Designing a Minibinder Against an HhH-GPD Family Protein from Halobacteria

The target is an HhH-GPD family protein from Halobacteria, possibly one domain of a longer chain.

Target sequence: MPSPSDTLESDPHLGPLWETHGPVAIEPAEDLFERTIVSIVNQQLSVDSAAAIQERLFDAVEITPAGVLAAEESTLRETGLSGSKVEYVRNVARAFEEHGYDHAYFEGMPDDAVADELTEIAGVGPWSAKMFLMFGLGREDVFPVEDLGIRAGMSEVVDPELTRAEMRDHAEAWAPHRSYASLLLWNAVD

Starting binder sequence: MLTKEEVKEVAYQHGLNLLSWMGVSYEEIKEIIDAYEEVADDDDDDDEQTVKQQSFAFKELKKRR

Folding the sequences together gives this model.
């Protein structure tokens, strides 16, 4: 099985980025639920506003599926969560409880199957599912074409005329290390 | 209709969640975003700000790690 450096260092488009920014690392998160809850808190907020809400939420509620589901809606709202975010964090908590989501649950599950399952949760979209795969589960072969920075990186180092479908097709050359390719692409535009 | 300040705010929001998924604390995210603001080009649109902020953040994280 080739290493990330075997795949990327010799790649005609990514080789220069590897030389400048490599090596890059992919690490899983310890707490999948917490990362997902925090991602919902962050939506459409400044850093200062998100931090204040996260602090109040973590003080008021145990950040486990059971803890979120046991909390009264008014308690969640009083932390500063909007009504829709209260709904979203409860949806995530129900899904985690119902399915038993943890690292073991997803072990061996193909990336597409993980993304399909997660995006059924109202509040979790395709971009978030890719972040969950890449930074939650530490999956090494994720290409988040949904991300503006990734598309800008592709335009910069490959071809400014590519559609999203063509970007995905080109990125097949970087399998099975597309997460590492993505980390390089985020560095491409100065 | 977005002002220049609101354009910068949108860029900050996009960068926040990527860094948060990577496990970066709010304190460090704020330090990185503040540092980017000192070098940001006010003439960049919100997409350009988002992309450049993300690239800047990756470089800053490498320096700090």

The structures and binding effects described here were all computed by models, and none was measured in a laboratory.

The first variant was built on the starting design, which served as the baseline, and combined two changes, L18→Y and Y26→F. In the baseline, L18 on the binder's first helix lay against F135 and W186 of the target. Y26, on the second helix, hydrogen-bonded to the target's N42 and nestled among N42, V47, A50, A51 and Q54. Predicted binding was strongly reduced, and the baseline stayed as it was. Y18 kept W186 but lost F135, while F26 still touched V47, A50 and A51 without its bond to N42. Phenylalanine is tyrosine without the hydroxyl, so the loss of that polar contact probably contributed, though the two changes cannot be separated.

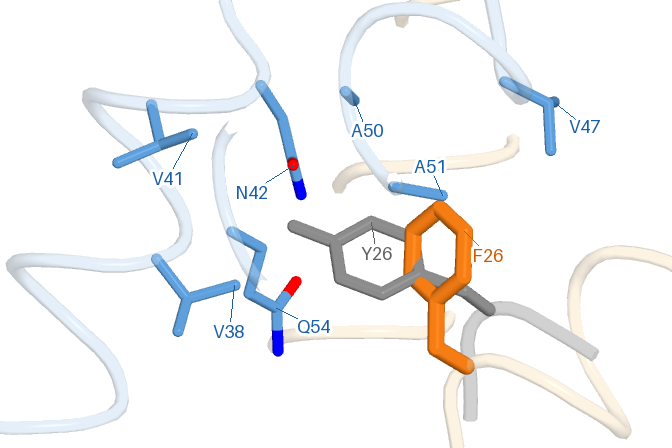
Y26→F in close-up, with the old side chain in gray, the new one in orange and target residues including N42, V47, A50 and A51 in blue. Here and below, any dashes link polar atoms that lie close in one sampled model; the text counts only contacts that most of the models share.

The next variant paired E9→R with K52→A. E9, on helix 1, had no steady contact with the target, whereas K52, on helix 3, rested against the target's D190. The two changes together were predicted to destabilize the complex by a large margin, so neither was kept. A52 scarcely reached D190, and nearby S55 lost its hydrogen bond to the backbone of the target's N187. Removing a positive charge beside an acidic residue may explain part of the loss, but a part played by R9 cannot be ruled out.

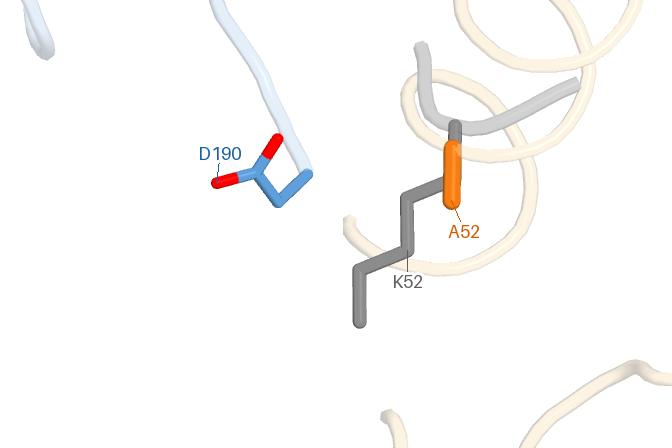
K52→A in close-up, beside the target's D190.

Helix 3 was altered at two places in the following variant, T50→V and S55→Y. T50 touched the target's L148, and S55 hydrogen-bonded to the backbone of N187 and V189. The result was a predicted loss, plain but not among the largest, and the baseline did not change. V50 had no steady contact. Y55 lay against N187 and V189 but made neither of serine's hydrogen bonds, and neighboring K59 lost its salt bridge with the target's D190. A likely reason is that tyrosine is too bulky for a place where a small polar side chain had fitted.

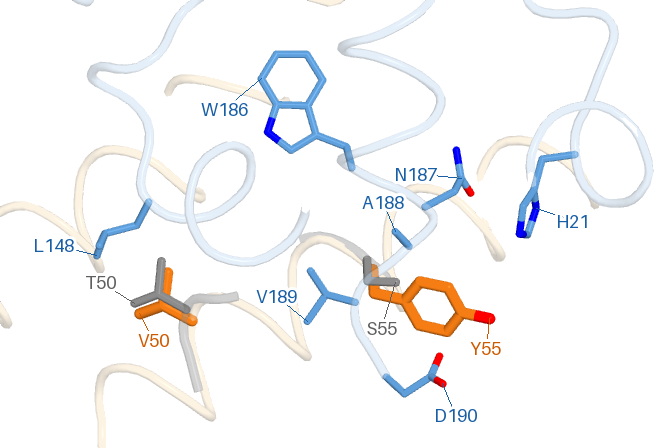
S55→Y and T50→V in close-up, with target residues including L148, N187, V189 and D190.

W21→G and Q54→L came next. W21, on helix 1, was surrounded by the target's R35, T36, S39, W127, M131, F132 and F135, and its backbone hydrogen-bonded to R35. Q54, on helix 3, made only marginal contact with D147, G149 and W186. Predicted binding fell sharply, and the variant was set aside. The model could no longer place the binder with confidence, so there are no new contacts to describe. Glycine has no side chain to fill the space of a large aromatic ring, which may well be the main cause, although L54 was present too.

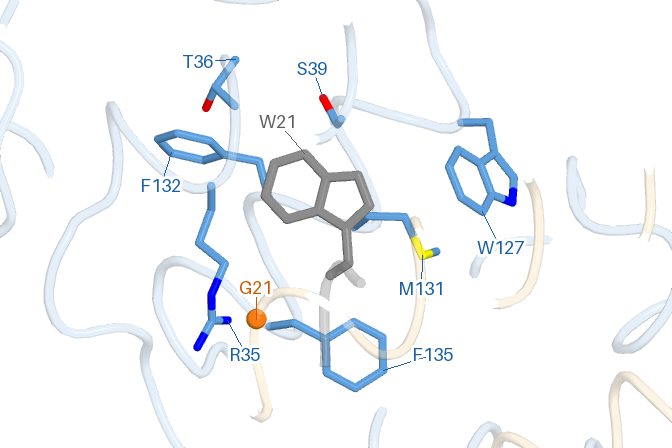
W21→G in close-up, laid onto the earlier design's pose, with target residues including R35, W127, M131 and F132.

The baseline was then given N17→Q and Y26→D. N17, on helix 1, hydrogen-bonded to N42 and to the backbone of S39 on the target, and also touched W127. Y26 had the contacts already described. This pair, too, was predicted to destabilize the complex severely, and the baseline stood. Q17 still bonded to S39 and touched N42 and W127, adding Q43. D26 kept only A51. Because glutamine held most of its contacts, the likelier problem is a small, charged aspartate where an aromatic ring had lain against nonpolar residues.

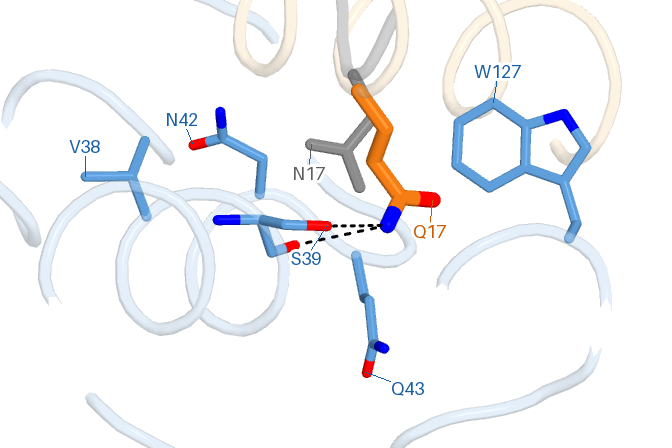
N17→Q in close-up, with target residues including S39, N42, Q43 and W127.

Two neighbors on helix 1 changed together in the next variant, L16→T and N17→S. L16 lay against the target's N42 and V47, and N17 held S39, N42 and W127. Predicted binding was reduced, though less drastically than in the variant before, and the changes were not carried forward. T16 touched only V47 and S17 only W127. New hydrogen bonds from W21 to S39 and from Y26 to Q54 did not make up the difference. Both replacements are smaller than the originals, which probably left the target less well covered.

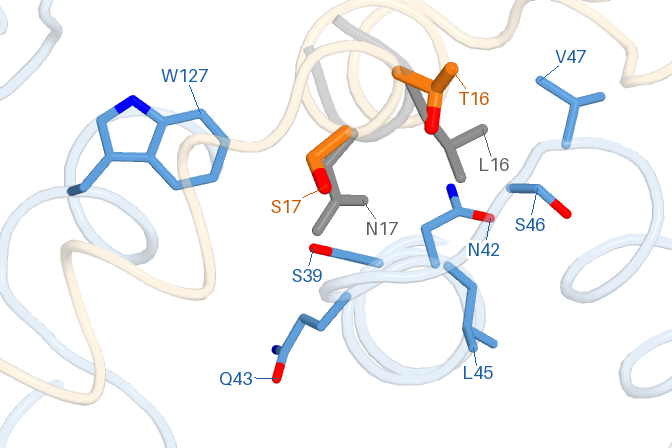
N17→S and L16→T in close-up, with target residues including S39, N42, V47 and W127.

Position 21 changed again in a variant that joined W21→S to V51→L. W21 sat in its aromatic and nonpolar surroundings as before, while V51, on helix 3, touched the target's L148, A152 and V189. The complex was predicted to be much less stable, and the baseline was retained. L51 kept every one of valine's contacts. S21 kept the backbone hydrogen bond to R35 but otherwise touched only M131, and N17 lost its hold on S39 and N42. The small, polar serine is therefore the more probable cause, since it cannot replace tryptophan's broad nonpolar surface.

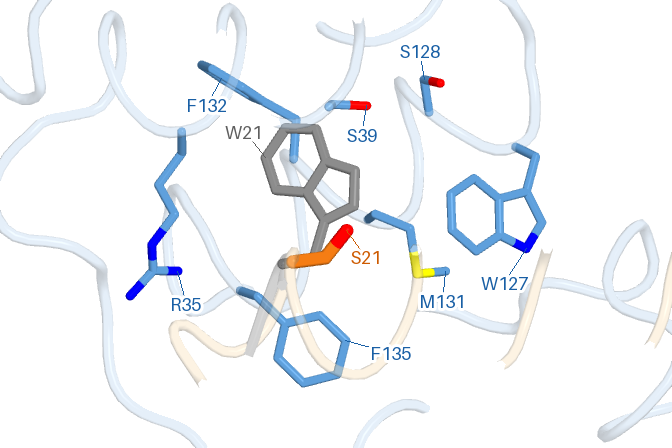
W21→S in close-up, with target residues including R35, W127, M131, F132 and F135.

Q49→H and F58→M, both on helix 3, made up the next variant. Q49 had no steady contact with the target, and F58 lay against L183 and W186. Here predicted binding improved, and both changes were carried into a new baseline. H49 still touched nothing steadily, and M58 kept W186 but not L183, while K30 on helix 2 gained a contact with the target's V47. These contacts do not really explain the gain. Methionine is nonpolar like phenylalanine but more flexible, so it may simply settle more easily against the target.

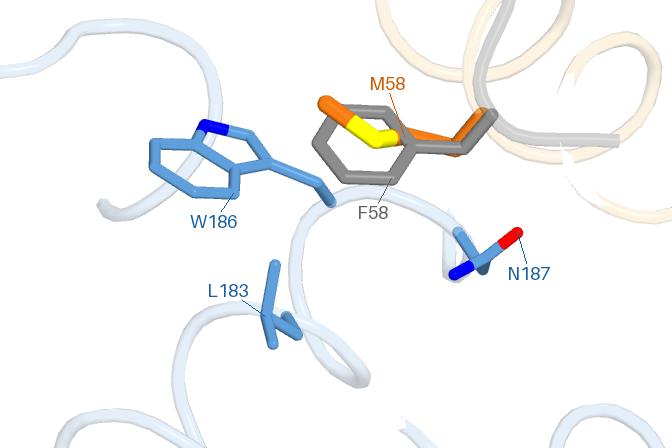
F58→M in close-up, with the target's L183, W186 and N187.

On that new baseline, helix 1 received Q13→S and L18→W. Q13 hydrogen-bonded to the backbone of the target's Q44 and touched Q44 and L45; L18 still rested on F135 and W186. The pair was predicted to stabilize the complex further, and the baseline now included both changes. S13 kept the hydrogen bond to Q44. W18 gave up F135 but reached both W127 and W186, Y26 gained a hydrogen bond to the target's Q54, and N17 lost its bond to N42. A large aromatic side chain placed against two target tryptophans is a plausible source of the gain, though the share owed to S13 is unknown.

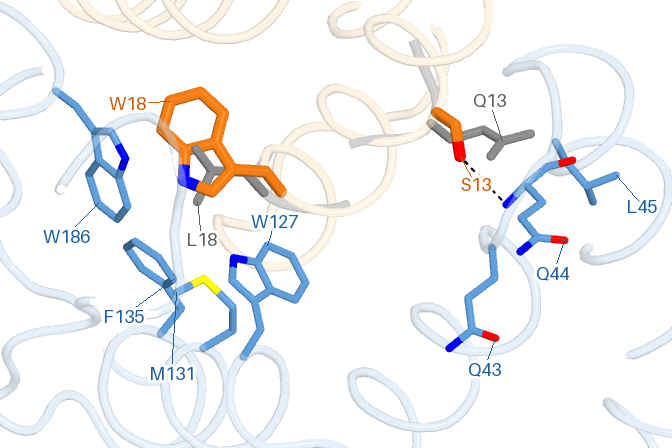
L18→W and Q13→S in close-up, with target residues including Q44, L45, W127, F135 and W186.

N17→K and M58→I were then tried together. In the updated baseline N17 touched the target's S39 and W127, and M58 touched L183 and W186. The outcome was a large predicted loss, and the baseline was unchanged. No reliable placement of the binder emerged, so the new contacts are unknown. Lysine is longer than asparagine and carries a charge, which may suit this close-fitting spot poorly, but isoleucine at 58 could also have contributed.

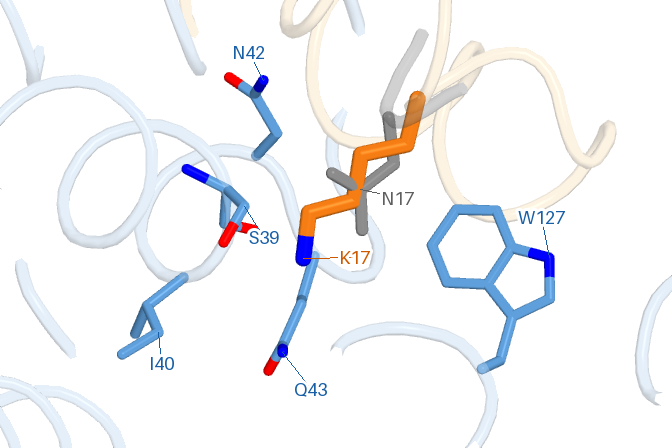
N17→K in close-up, laid onto the earlier design's pose, with target residues including S39, N42, Q43 and W127.

The following variant carried H14→G on helix 1 and Q54→L on helix 3. Both original side chains hydrogen-bonded to the target's D147; Q54 also bonded to the backbone of G149 and lay against W186. Predicted binding was greatly reduced, and neither change was kept. Once more the model gave no trustworthy pose. Neither glycine nor leucine has a side chain able to hydrogen-bond, so D147 probably lost both of these polar partners at once.

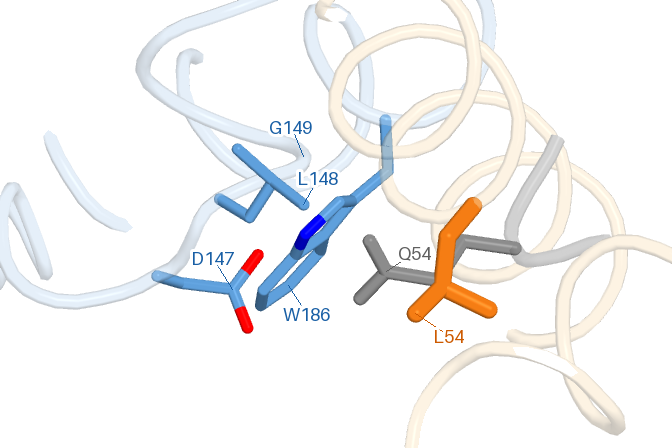
Q54→L in close-up, laid onto the earlier design's pose, with the target's D147, L148, G149 and W186.

Helix 2 was the site of Y26→E and K30→T. Y26 now hydrogen-bonded to both N42 and Q54 of the target, besides its contacts with V47, A50 and A51. K30 formed a salt bridge with D48 and touched V47. The variant was predicted to destabilize the complex strongly, and the baseline remained. The binder shifted on the target, E26 touched only A51 and Q54, and T30 had no steady contact. Glutamate lacks tyrosine's aromatic ring and threonine lacks the charge that paired with D48; either could account for the loss.

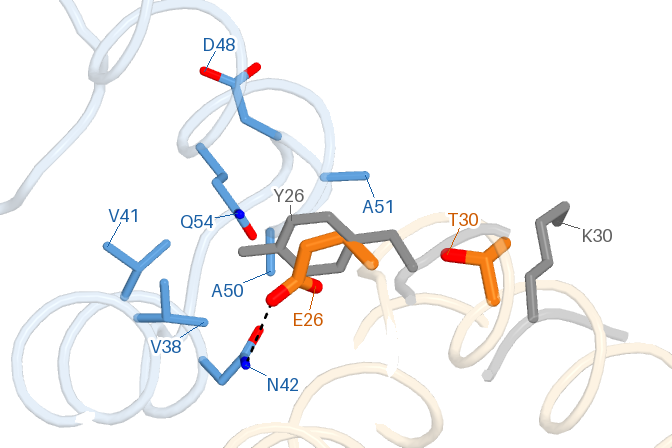
Y26→E and K30→T in close-up, with target residues including N42, D48, A50, A51 and Q54.

L16→F was next combined with K52→E. L16 lay against the target's N42 and V47, and K52 against D190. Predicted binding again dropped by a large amount, leaving the baseline in place. The binder could not be positioned confidently, so any contacts of F16 and E52 remain unknown. An acidic side chain facing the acidic D190 should be repelled, which offers one reason, but the larger ring at position 16 may have mattered as well.

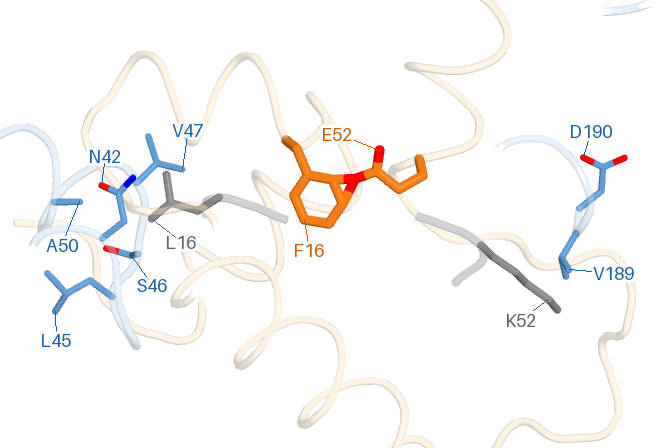
L16→F and K52→E in close-up, laid onto the earlier design's pose, with target residues including N42, V47, A50 and D190.

In another variant, Y12→L on helix 1 accompanied K59→E on helix 3. Y12 touched the target's V47. K59 formed a salt bridge with D190, hydrogen-bonded to the backbone of N187 and touched H21. Predicted binding was essentially unchanged, and the baseline was not replaced. L12 had no steady contact, and E59 only grazed H21 and N187. Reversing the charge near D190 would be expected to cost something. New contacts elsewhere, including a hydrogen bond from N17 to the target's N42, may have offset that cost.

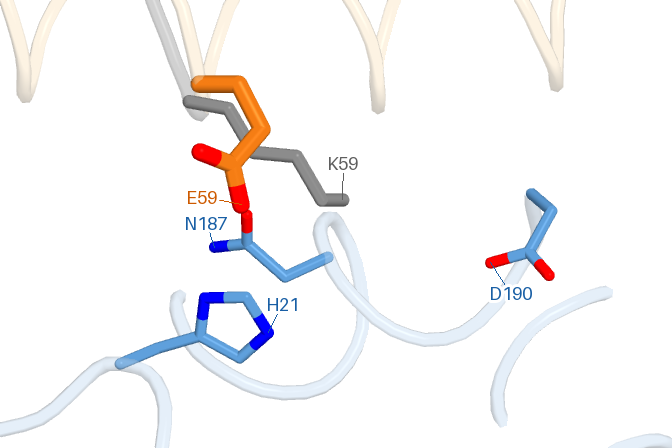
K59→E in close-up, with the target's H21, N187 and D190.

K59 was also changed to arginine, K59→R, together with D47→T. D47, near the start of helix 3, touched the target's L148, and K59 had the contacts just given. This variant was predicted to bind about as well as the baseline, which therefore stood. R59 reproduced all of lysine's contacts, including the salt bridge with D190. T47 made only a faint contact with L148, and T50 lost its own. The match at 59 is easily understood, because arginine keeps the positive charge.

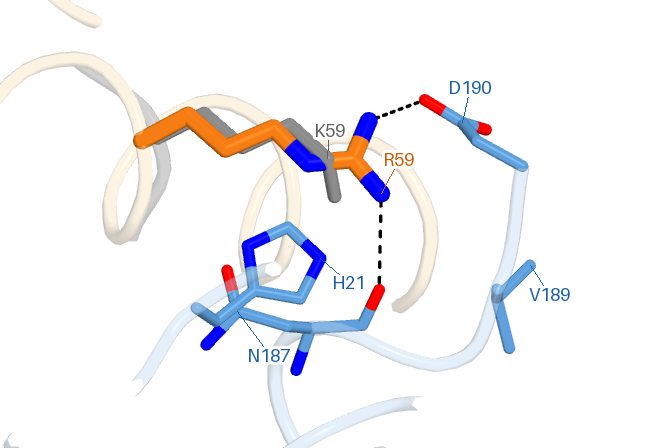
K59→R in close-up, with the target's H21, N187, V189 and D190.

Next came L16→T with Q54→H. L16 rested on the target's N42 and V47, while Q54 hydrogen-bonded to D147 and the backbone of G149 and lay against W186. A large predicted loss followed, and the baseline was kept. T16 retained only V47, and H54 retained W186 without either hydrogen bond. N17 and W21 each gained a hydrogen bond to S39, evidently not enough to compensate. Threonine's smaller nonpolar surface and the lost polar contacts at 54 are both reasonable explanations.

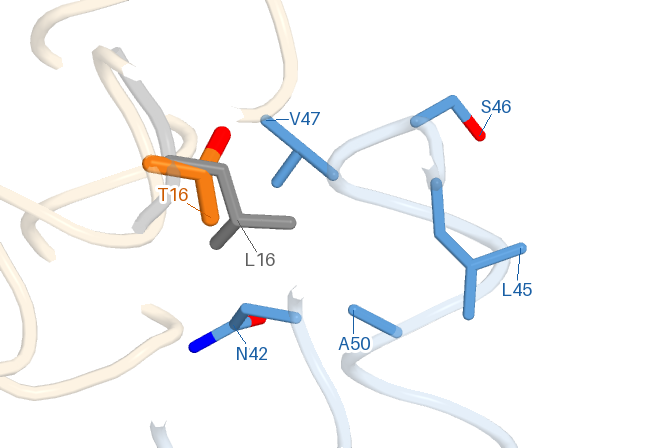
L16→T in close-up, with target residues including N42, L45, V47 and A50.

L16→Y was then tested alongside M22→V, both on helix 1. L16 had the same two neighbors, N42 and V47, and M22 touched the target's F135. Predicted binding was much reduced, and the baseline was not altered. Y16 kept both neighbors and added A50, and V22 still touched F135, so the direct contacts do not explain the result. The damage appeared nearby: Y12 lost V47, and Y26 lost its hydrogen bond to N42. The bulkier tyrosine may have disturbed these neighbors.

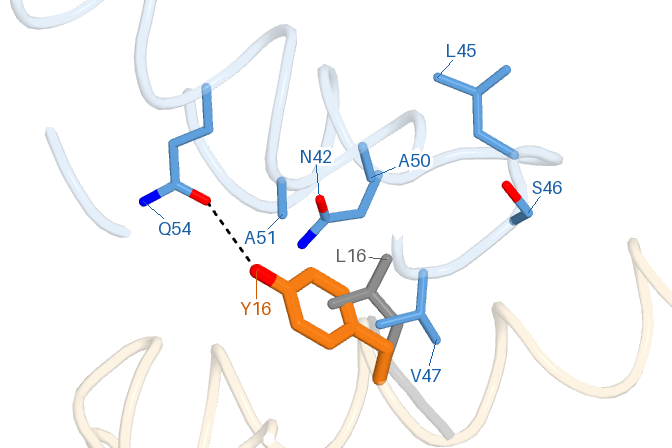
L16→Y in close-up, with target residues including N42, V47, A50, A51 and Q54.

The best design overall was the one carrying Q13→S, L18→W, Q49→H and F58→M, with predicted binding better than that of the starting design.

Final binder sequence: MLTKEEVKEVAYSHGLNWLSWMGVSYEEIKEIIDAYEEVADDDDDDDEHTVKQQSFAMKELKKRR

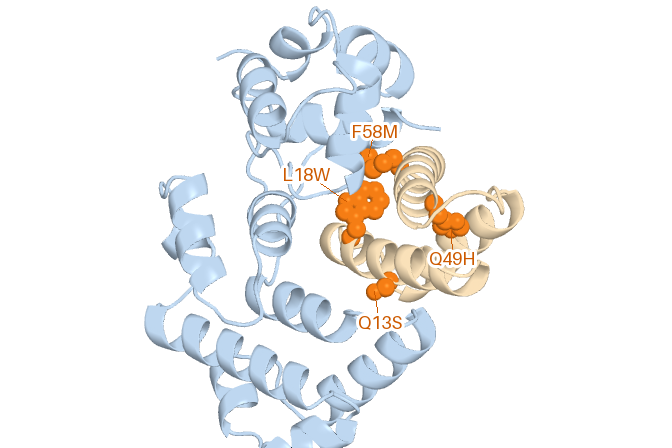
The whole final complex, with the target in pale blue, the binder in pale orange and the side chains that differ from the start shown as orange spheres.

Taken together, the predictions favor a binder that presents a large aromatic side chain to the target's pocket around W127, M131 and F132. Tryptophan at position 21 fills that role, and both variants that replaced it with a tiny residue lost heavily. Tryptophan at 18, beside W127 and W186, appears to help, and flexible, nonpolar methionine suits 58, although each arrived with a second change. At 26, tyrosine is favored for combining an aromatic ring with a hydroxyl: phenylalanine, aspartate and glutamate all came with large predicted losses. Leucine fits best at 16 among the residues tried, with threonine, phenylalanine and tyrosine all faring worse in their pairs. Asparagine at 17 likewise outperformed glutamine, serine and lysine.

Around this core, the predictions favor polar and charged partners matched to the target. Lysine suits 30, facing D48, and 52, facing D190. Small serine suits 55, and glutamine at 54 with histidine at 14 can both reach D147. Position 59 looks more forgiving, since neither arginine nor glutamate changed the prediction there. The things to avoid are tiny residues at 21, acidic ones at 26 and probably at 52, and bulk at 55. Every variant changed two positions at once, so these lessons are strongest where several variants agree, as at 16, 17, 21 and 26, and more tentative elsewhere.